Interviewer: What surface does the binder cover on its target, the archaeal small ribosomal subunit protein eS6?

The target sequence: MAEVKLVLGSKTGKSYQAVSNLDSFLNKKIGDKLTNLEGFSGYEFEIKGGSDTSGFPMRRDIEGPGRRKPLLTSGAGVKIENRGEKRRKTIRGNTISLDTAQINLKVLTEGKKSLEEMFGKKEAVPAQVKE

The starting minibinder, 70 residues long: SEAEEIELFEDLLFTFRGYLRLKKQELSPEELRREAERLKRIYFDTMREMGLTNPEYFRRMEEVVREILQ

Co-folded model of the target and the binder:
């Protein structure tokens, strides 16, 4: 089971951290709405962004999960001083992939318990998600 | 529009702060300082590519780095 970090942004501007299953988000895009997230009964979220495992931000304006071409056939030519801009830039698009390490969710609708009630005095504690 | 531009910036700022907070849990202070500088460069380049050039945006990113490193 692959885990991903969620950063939940409340309507009041506060943020909270949780852990979830990355598989539940694969191929979803920035702008997609999400309901029935485990531990967040009654909540509706919008996917607002994220980061890959190297820290590159996802971009709303670029379709797809990112551009990472296999280097198997490129050989050393691509790694020389070449025109290498395209290969040295990590481009993250708007689609969640196996390389995603952080997903940002904006609360559109709160459930019965507010995020503050769920995360109370444990706001700084990782992965405190309850139903 | 200016409102859309601000929203894009604030999404990036939220992402930047969130990622650094996660890294703060994993890295020593020295490692975190280097990581924050690396990421700041990545975010500055990204902002420029997106046309987010208002100097206030860069100042706010710098503020996040200072917050994380204290």
């Amino acid at each position: 089971m692959a885990e991903v970090k969620l950063v939940l942004g409340s309507k009041t501007g506060k943020s909270y951290q949780a852990v979830s299953n990355l598989d539940s988000f694969l191929n979803k895009k920035i702008g997609d709405k999400l309901t029935n997230l485990e531990g967040f009964s009654g909540y509706e979220f919008e996917i607002k962004g994220g980061s890959d495992t190297s820290g590159f931000p996802m971009r709303r304006d670029i379709e797809g999960p990112g551009r990472r071409k296999p280097l198997l056939t490129s050989g050393a030519g691509v790694k020389i001083e070449n025109r290498g801009e395209k290969r040295r830039k990590t481009i993250r698009g708007n689609t969640i992939s196996l390389d995603t390490a952080q997903i940002n969710l904006k609360v559109l609708t709160e459930g019965k318990k507010s995020l503050e009630e769920m995360f109370g005095k444990k706001e700084a504690v990782p992965a405190q998600v309850k139903e | 529009s200016e409102a859309e531009e601000i929203e894009l910036f604030e999404d990036l700022l939220f992402t930047f702060r969130g990622y650094l907070r996660l890294k703060k849990q994993e890295l020593s202070p020295e490692e975190l300082r280097r990581e924050a500088e690396r990421l700041k460069r990545i975010y500055f380049d990204t902002m420029r590519e997106m046309g987010l050039t208002n100097p206030e945006y860069f100042r706010r990113m710098e503020e996040v780095v200072r917050e994380i490193l204290q």

Designer: Binder helix 1 crosses the target's strands around V7, Q102 and N104, while helix 2 follows a loop carrying G55, F56 and P57. Target K48, R59 and R60 add positive charge. All structures and outcomes here are computed predictions, unconfirmed by experiment.

Interviewer: What happens with F14Y in helix 1, plus T46W and M50Q in helix 2?

Designer: Predicted affinity is far lower. Originally F14 rests against target V7, S15 and N104, T46 against P57 and R59, and M50 against R59. The variant cannot be placed reliably, and no single mutation can be blamed.

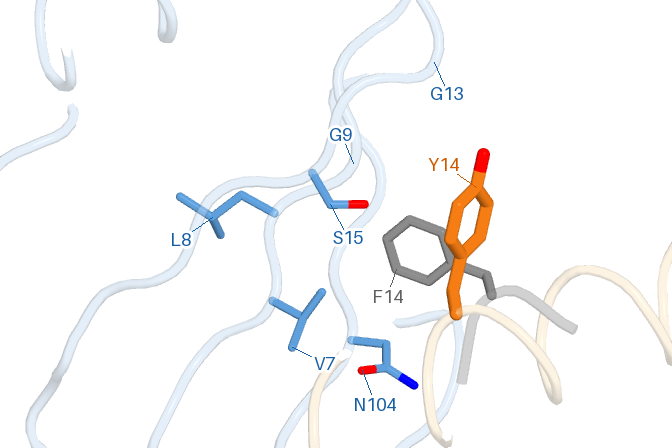
F14Y near target V7, S15 and N104, with the old side chain gray, the new one orange and target residues blue. Each close-up shows one of several predicted models, with close polar atoms joined by dashes; the text goes by what most predictions agree on, which may be fewer bonds.

Interviewer: And L39Q, in helix 2?

Designer: Predicted affinity is about unchanged, so leucine stays. Glutamine keeps leucine's contact with target G55 and adds a hydrogen bond to its backbone, while binder Y19 loses touch with target S51.

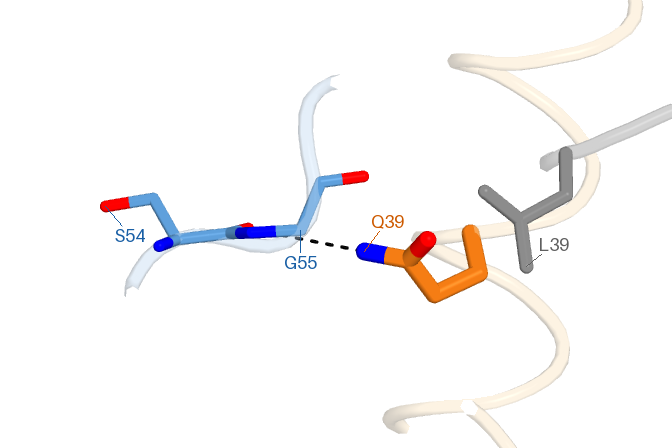
L39Q beside target S54 and G55.

Interviewer: What about L39H?

Designer: It is predicted to bind far worse, with no dependable bound arrangement. A rigid ring may fit poorly against target G55, where flexible leucine and glutamine both sit.

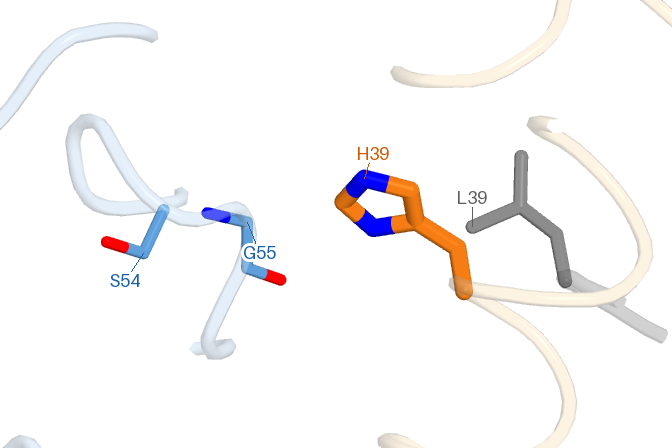
L39H beside target S54 and G55.

Interviewer: What does R38L do next door?

Designer: Predicted binding is much the same, and arginine stays. Its hydrogen bond to the backbone of target S54 disappears without replacement, suggesting that this bond contributes little.

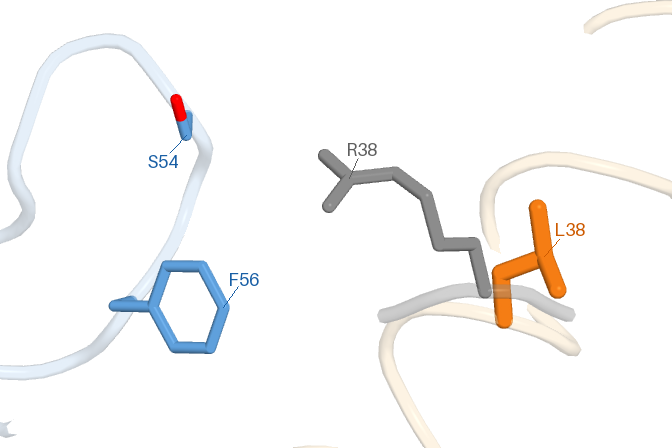
R38L near target S54 and F56.

Interviewer: How does L8D fare in helix 1?

Designer: Predicted affinity is far higher, making this the current lead. Leucine merely lies against target R60, whereas aspartate forms a salt bridge with it. A negative charge probably suits that positive neighbor better than a hydrocarbon does.

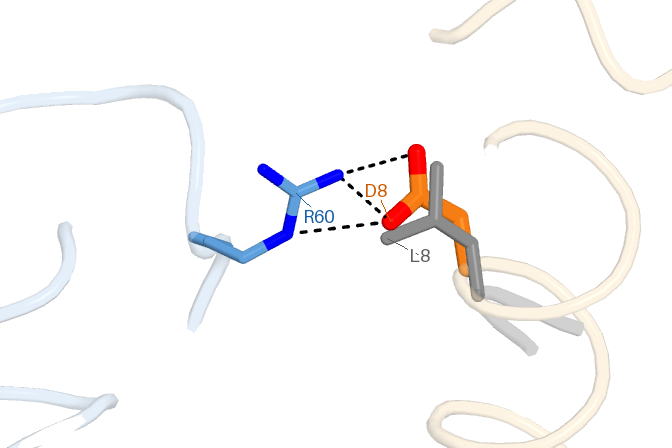
L8D beside target R60.

Interviewer: With D8 in place, what about F14S?

Designer: The variant is predicted to bind worse. Phenylalanine covers target V7, G9, S15 and N104, but serine only grazes N104. Glycine has no side chain, so G9 likely leaves room that a large binder residue can fill.

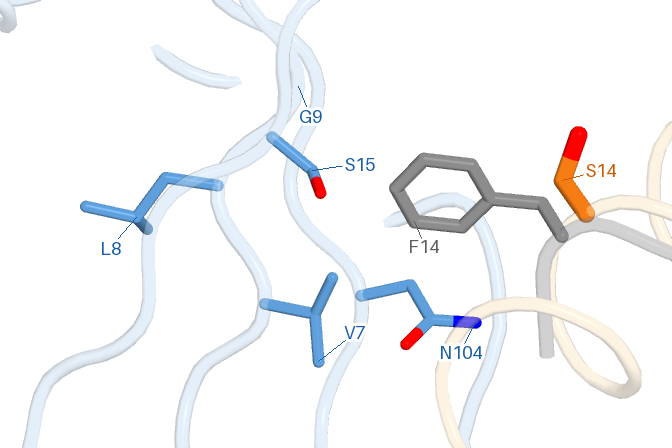
F14S near target V7, G9, S15 and N104.

Interviewer: And R38Y?

Designer: Predicted affinity is lower. The hydrogen bond to target S54 gives way to a contact with target R87. Since leucine sheds that bond harmlessly, the cost probably comes from accommodating the ring.

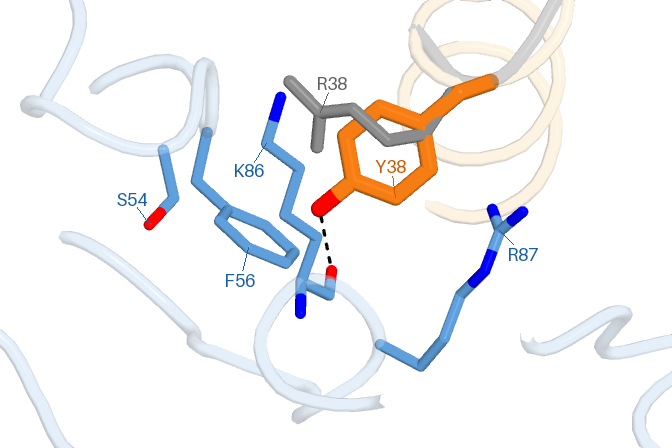
R38Y near target S54, F56 and R87, with the old binder laid onto the new pose.

Interviewer: What comes of L22I, in helix 1?

Designer: It is predicted to bind better, and I22 joins D8 in the current lead. Leucine touches target K5, Q17 and Q102, while isoleucine keeps K5 and Q102. Branching nearer the backbone may improve the fit, but the contacts alone don't explain the gain.

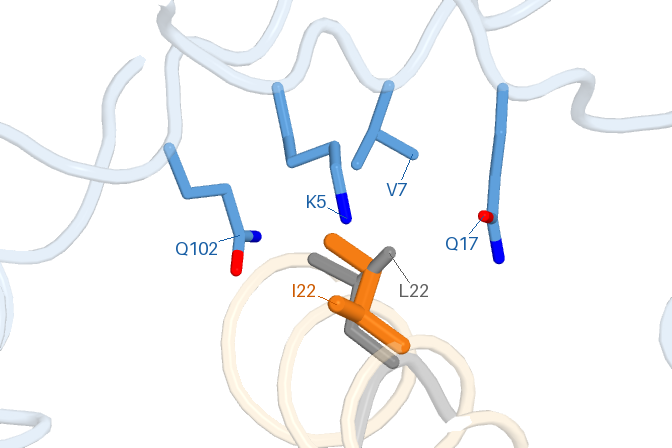
L22I near target K5, Q17 and Q102.

Interviewer: How about T15Y, G18E and R21L together, all in helix 1?

Designer: Predicted affinity is far lower, and the binder's placement becomes uncertain. In the current lead, T15 sits against target G50 and hydrogen-bonds to Q102 and N104, G18 skims target V7 and Q102, and R21 hydrogen-bonds to target S15. The larger residues at 15 and 18 may crowd the strands, though the three effects cannot be separated.

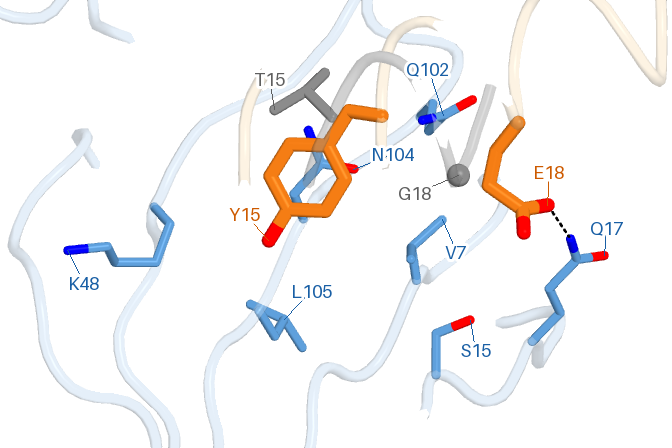
T15Y and G18E near target V7, Q102 and N104.

Interviewer: What does F14M do?

Designer: This variant is predicted to bind worse. Methionine keeps target V7 and N104 but loses G9 and S15. Being hydrophobic seems insufficient here without the breadth of a ring.

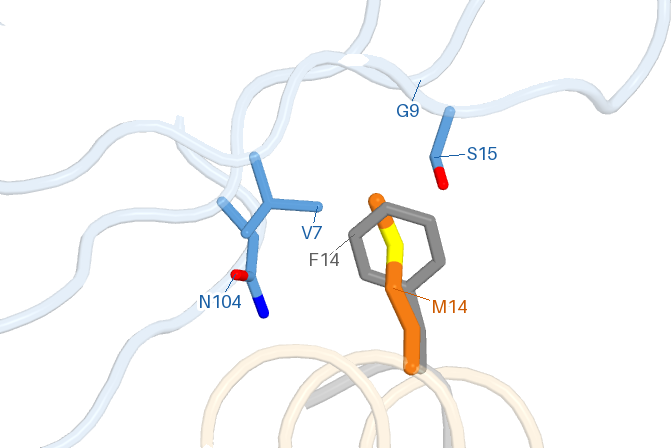
F14M near target V7, G9, S15 and N104.

Interviewer: And I22M?

Designer: Predicted affinity is much lower. Methionine retains target K5 but loses Q102. Binder E26 also loses its salt bridge to target K5, although binder D11 gains one to target K48. The longer, more flexible side chain may sit less snugly than isoleucine.

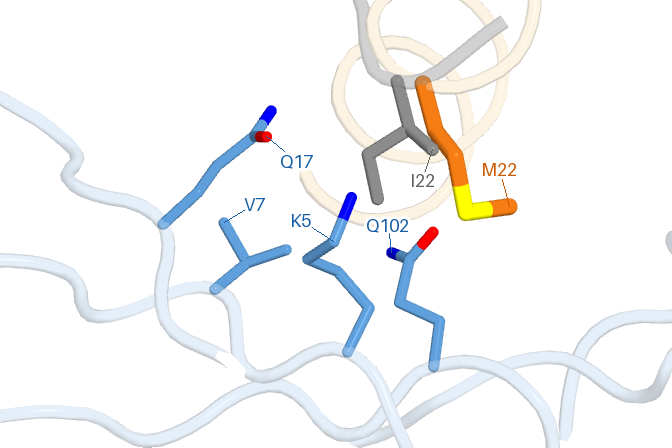
I22M near target K5, Q17 and Q102.

Interviewer: In helix 2, what about T46F?

Designer: It is predicted to bind far worse. Threonine touches target P57, and phenylalanine reaches R59 as well. However, that arginine loses its salt bridge with binder E49 and its contact with binder M50, so the ring seems to gain contact at its neighbors' expense.

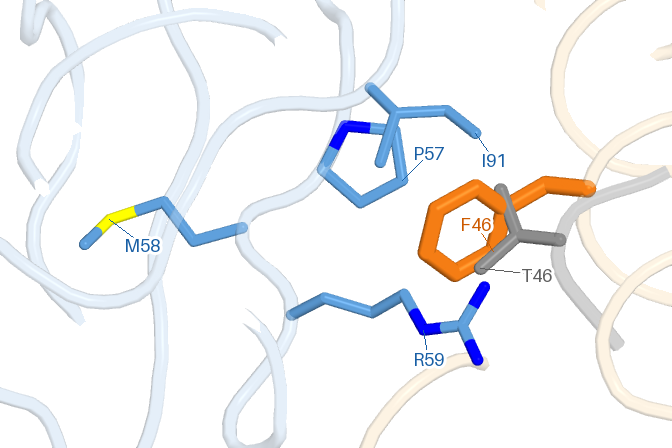
T46F beside target P57 and R59.

Interviewer: What happens with E4M, F14W and G18T, in helix 1?

Designer: Predicted affinity is higher, and all three enter the current lead. M4 reaches target R60, whereas E4 has no lasting contact. W14 keeps target V7, G9 and N104, adds K48 and L105, and hydrogen-bonds to S15. Where glycine only skims the surface, T18 rests on target V7 and hydrogen-bonds to Q102 and N104.

Nearby, binder D11 gains a salt bridge to target K48, while binder T15 loses its hydrogen bonds to target Q102 and N104, and binder Y19 its bond to Q102. A broader ring and a small hydroxyl-bearing residue plausibly suit these partly polar strands, but the credit belongs to the whole set.

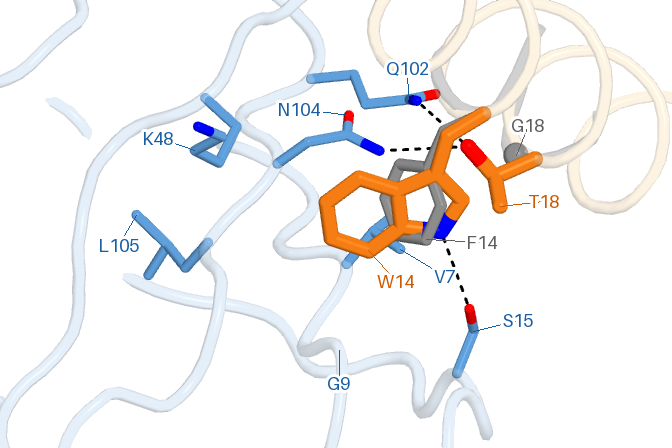
F14W and G18T near target V7, S15, K48, Q102 and N104.

Interviewer: From there, what about D8Y, W14Q and T46Y?

Designer: The combination is predicted to bind far worse. Y8 touches target R60 without the salt bridge, and Q14 holds none of tryptophan's strand contacts steadily. Y46 meets target P57 and R59, as threonine does in the current lead. Lost charge pairing and lost coverage could both contribute.

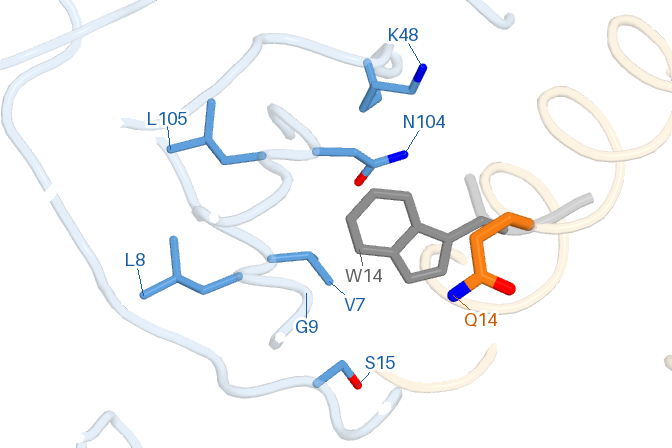
W14Q near target V7, G9, K48 and N104.

Interviewer: And M4R, D8E and L39V?

Designer: Predicted affinity holds roughly level, so the current lead stays. Neither R4 nor E8 keeps a steady hold on target R60, and V39 only brushes target G55. Binder T15 regains a backbone hydrogen bond to target Q102, while binder Y19 loses contact with it. Given the large effect of L8D, the contacts don't explain this tolerance. Perhaps negative charge near R60 helps even without a fixed bridge.

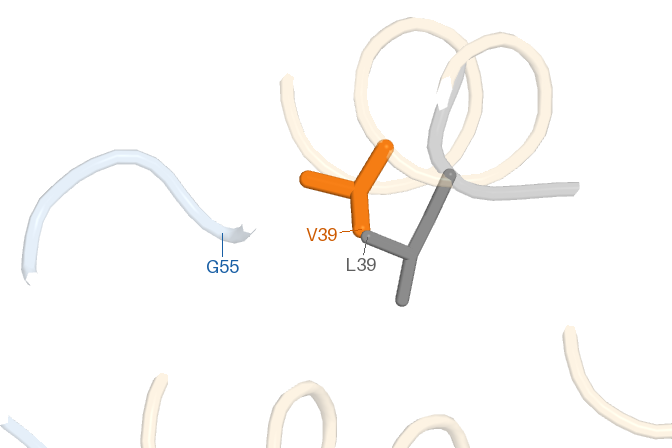
L39V beside target G55.

Interviewer: What about W14M and I22F, with Y43H in helix 2?

Designer: Predicted affinity is far lower. Of tryptophan's partners, M14 keeps only target V7. F22 adds target V7 and Q102 to K5 and Q17, and H43 touches target P57 as tyrosine does. Binder T15 also loses target G50, and binder T18 its hydrogen bond to target N104. F14M makes position 14 a suspect, though the other mutations may share the cost.

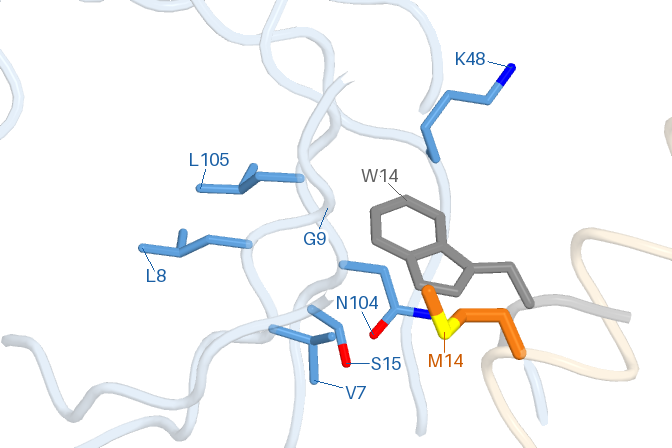
W14M near target V7, G9, K48 and N104.

Interviewer: Which design is best overall?

Designer: The one carrying E4M, L8D, F14W, G18T and L22I. It is predicted to bind far better than the start, with a confidently modelled interface.

Its sequence: SEAMEIEDFEDLLWTFRTYLRIKKQELSPEELRREAERLKRIYFDTMREMGLTNPEYFRRMEEVVREILQ

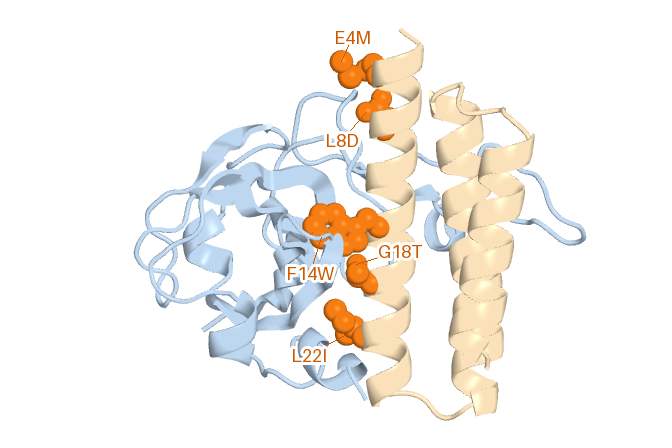
The final complex, with the target pale blue, the binder pale orange and side chains that differ from the start as orange spheres.

Interviewer: So what does this target want from a binder?

Designer: In helix 1, the predictions favor an acidic residue at 8 near target R60, a broad aromatic ring at 14 over target V7, G9 and N104, and isoleucine at 22 beside target K5. W14, T18 and M4 are favored as a group. Binder E7 and D11 pair with target K48, while binder T15 and Y19 cover target G50, S51 and G55.

In helix 2, they favor keeping the small T46 against target P57, leaving binder E49 and M50 free to meet target R59. Binder I42 and Y43 supply packing against target F56 and P57. Position 38 tolerates leucine, and 39 tolerates glutamine.

They disfavor serine or methionine at 14, methionine at 22, tyrosine at 38, histidine at 39 and phenylalanine at 46. Along the target's loop especially, an added ring can make a new contact and still lower predicted affinity.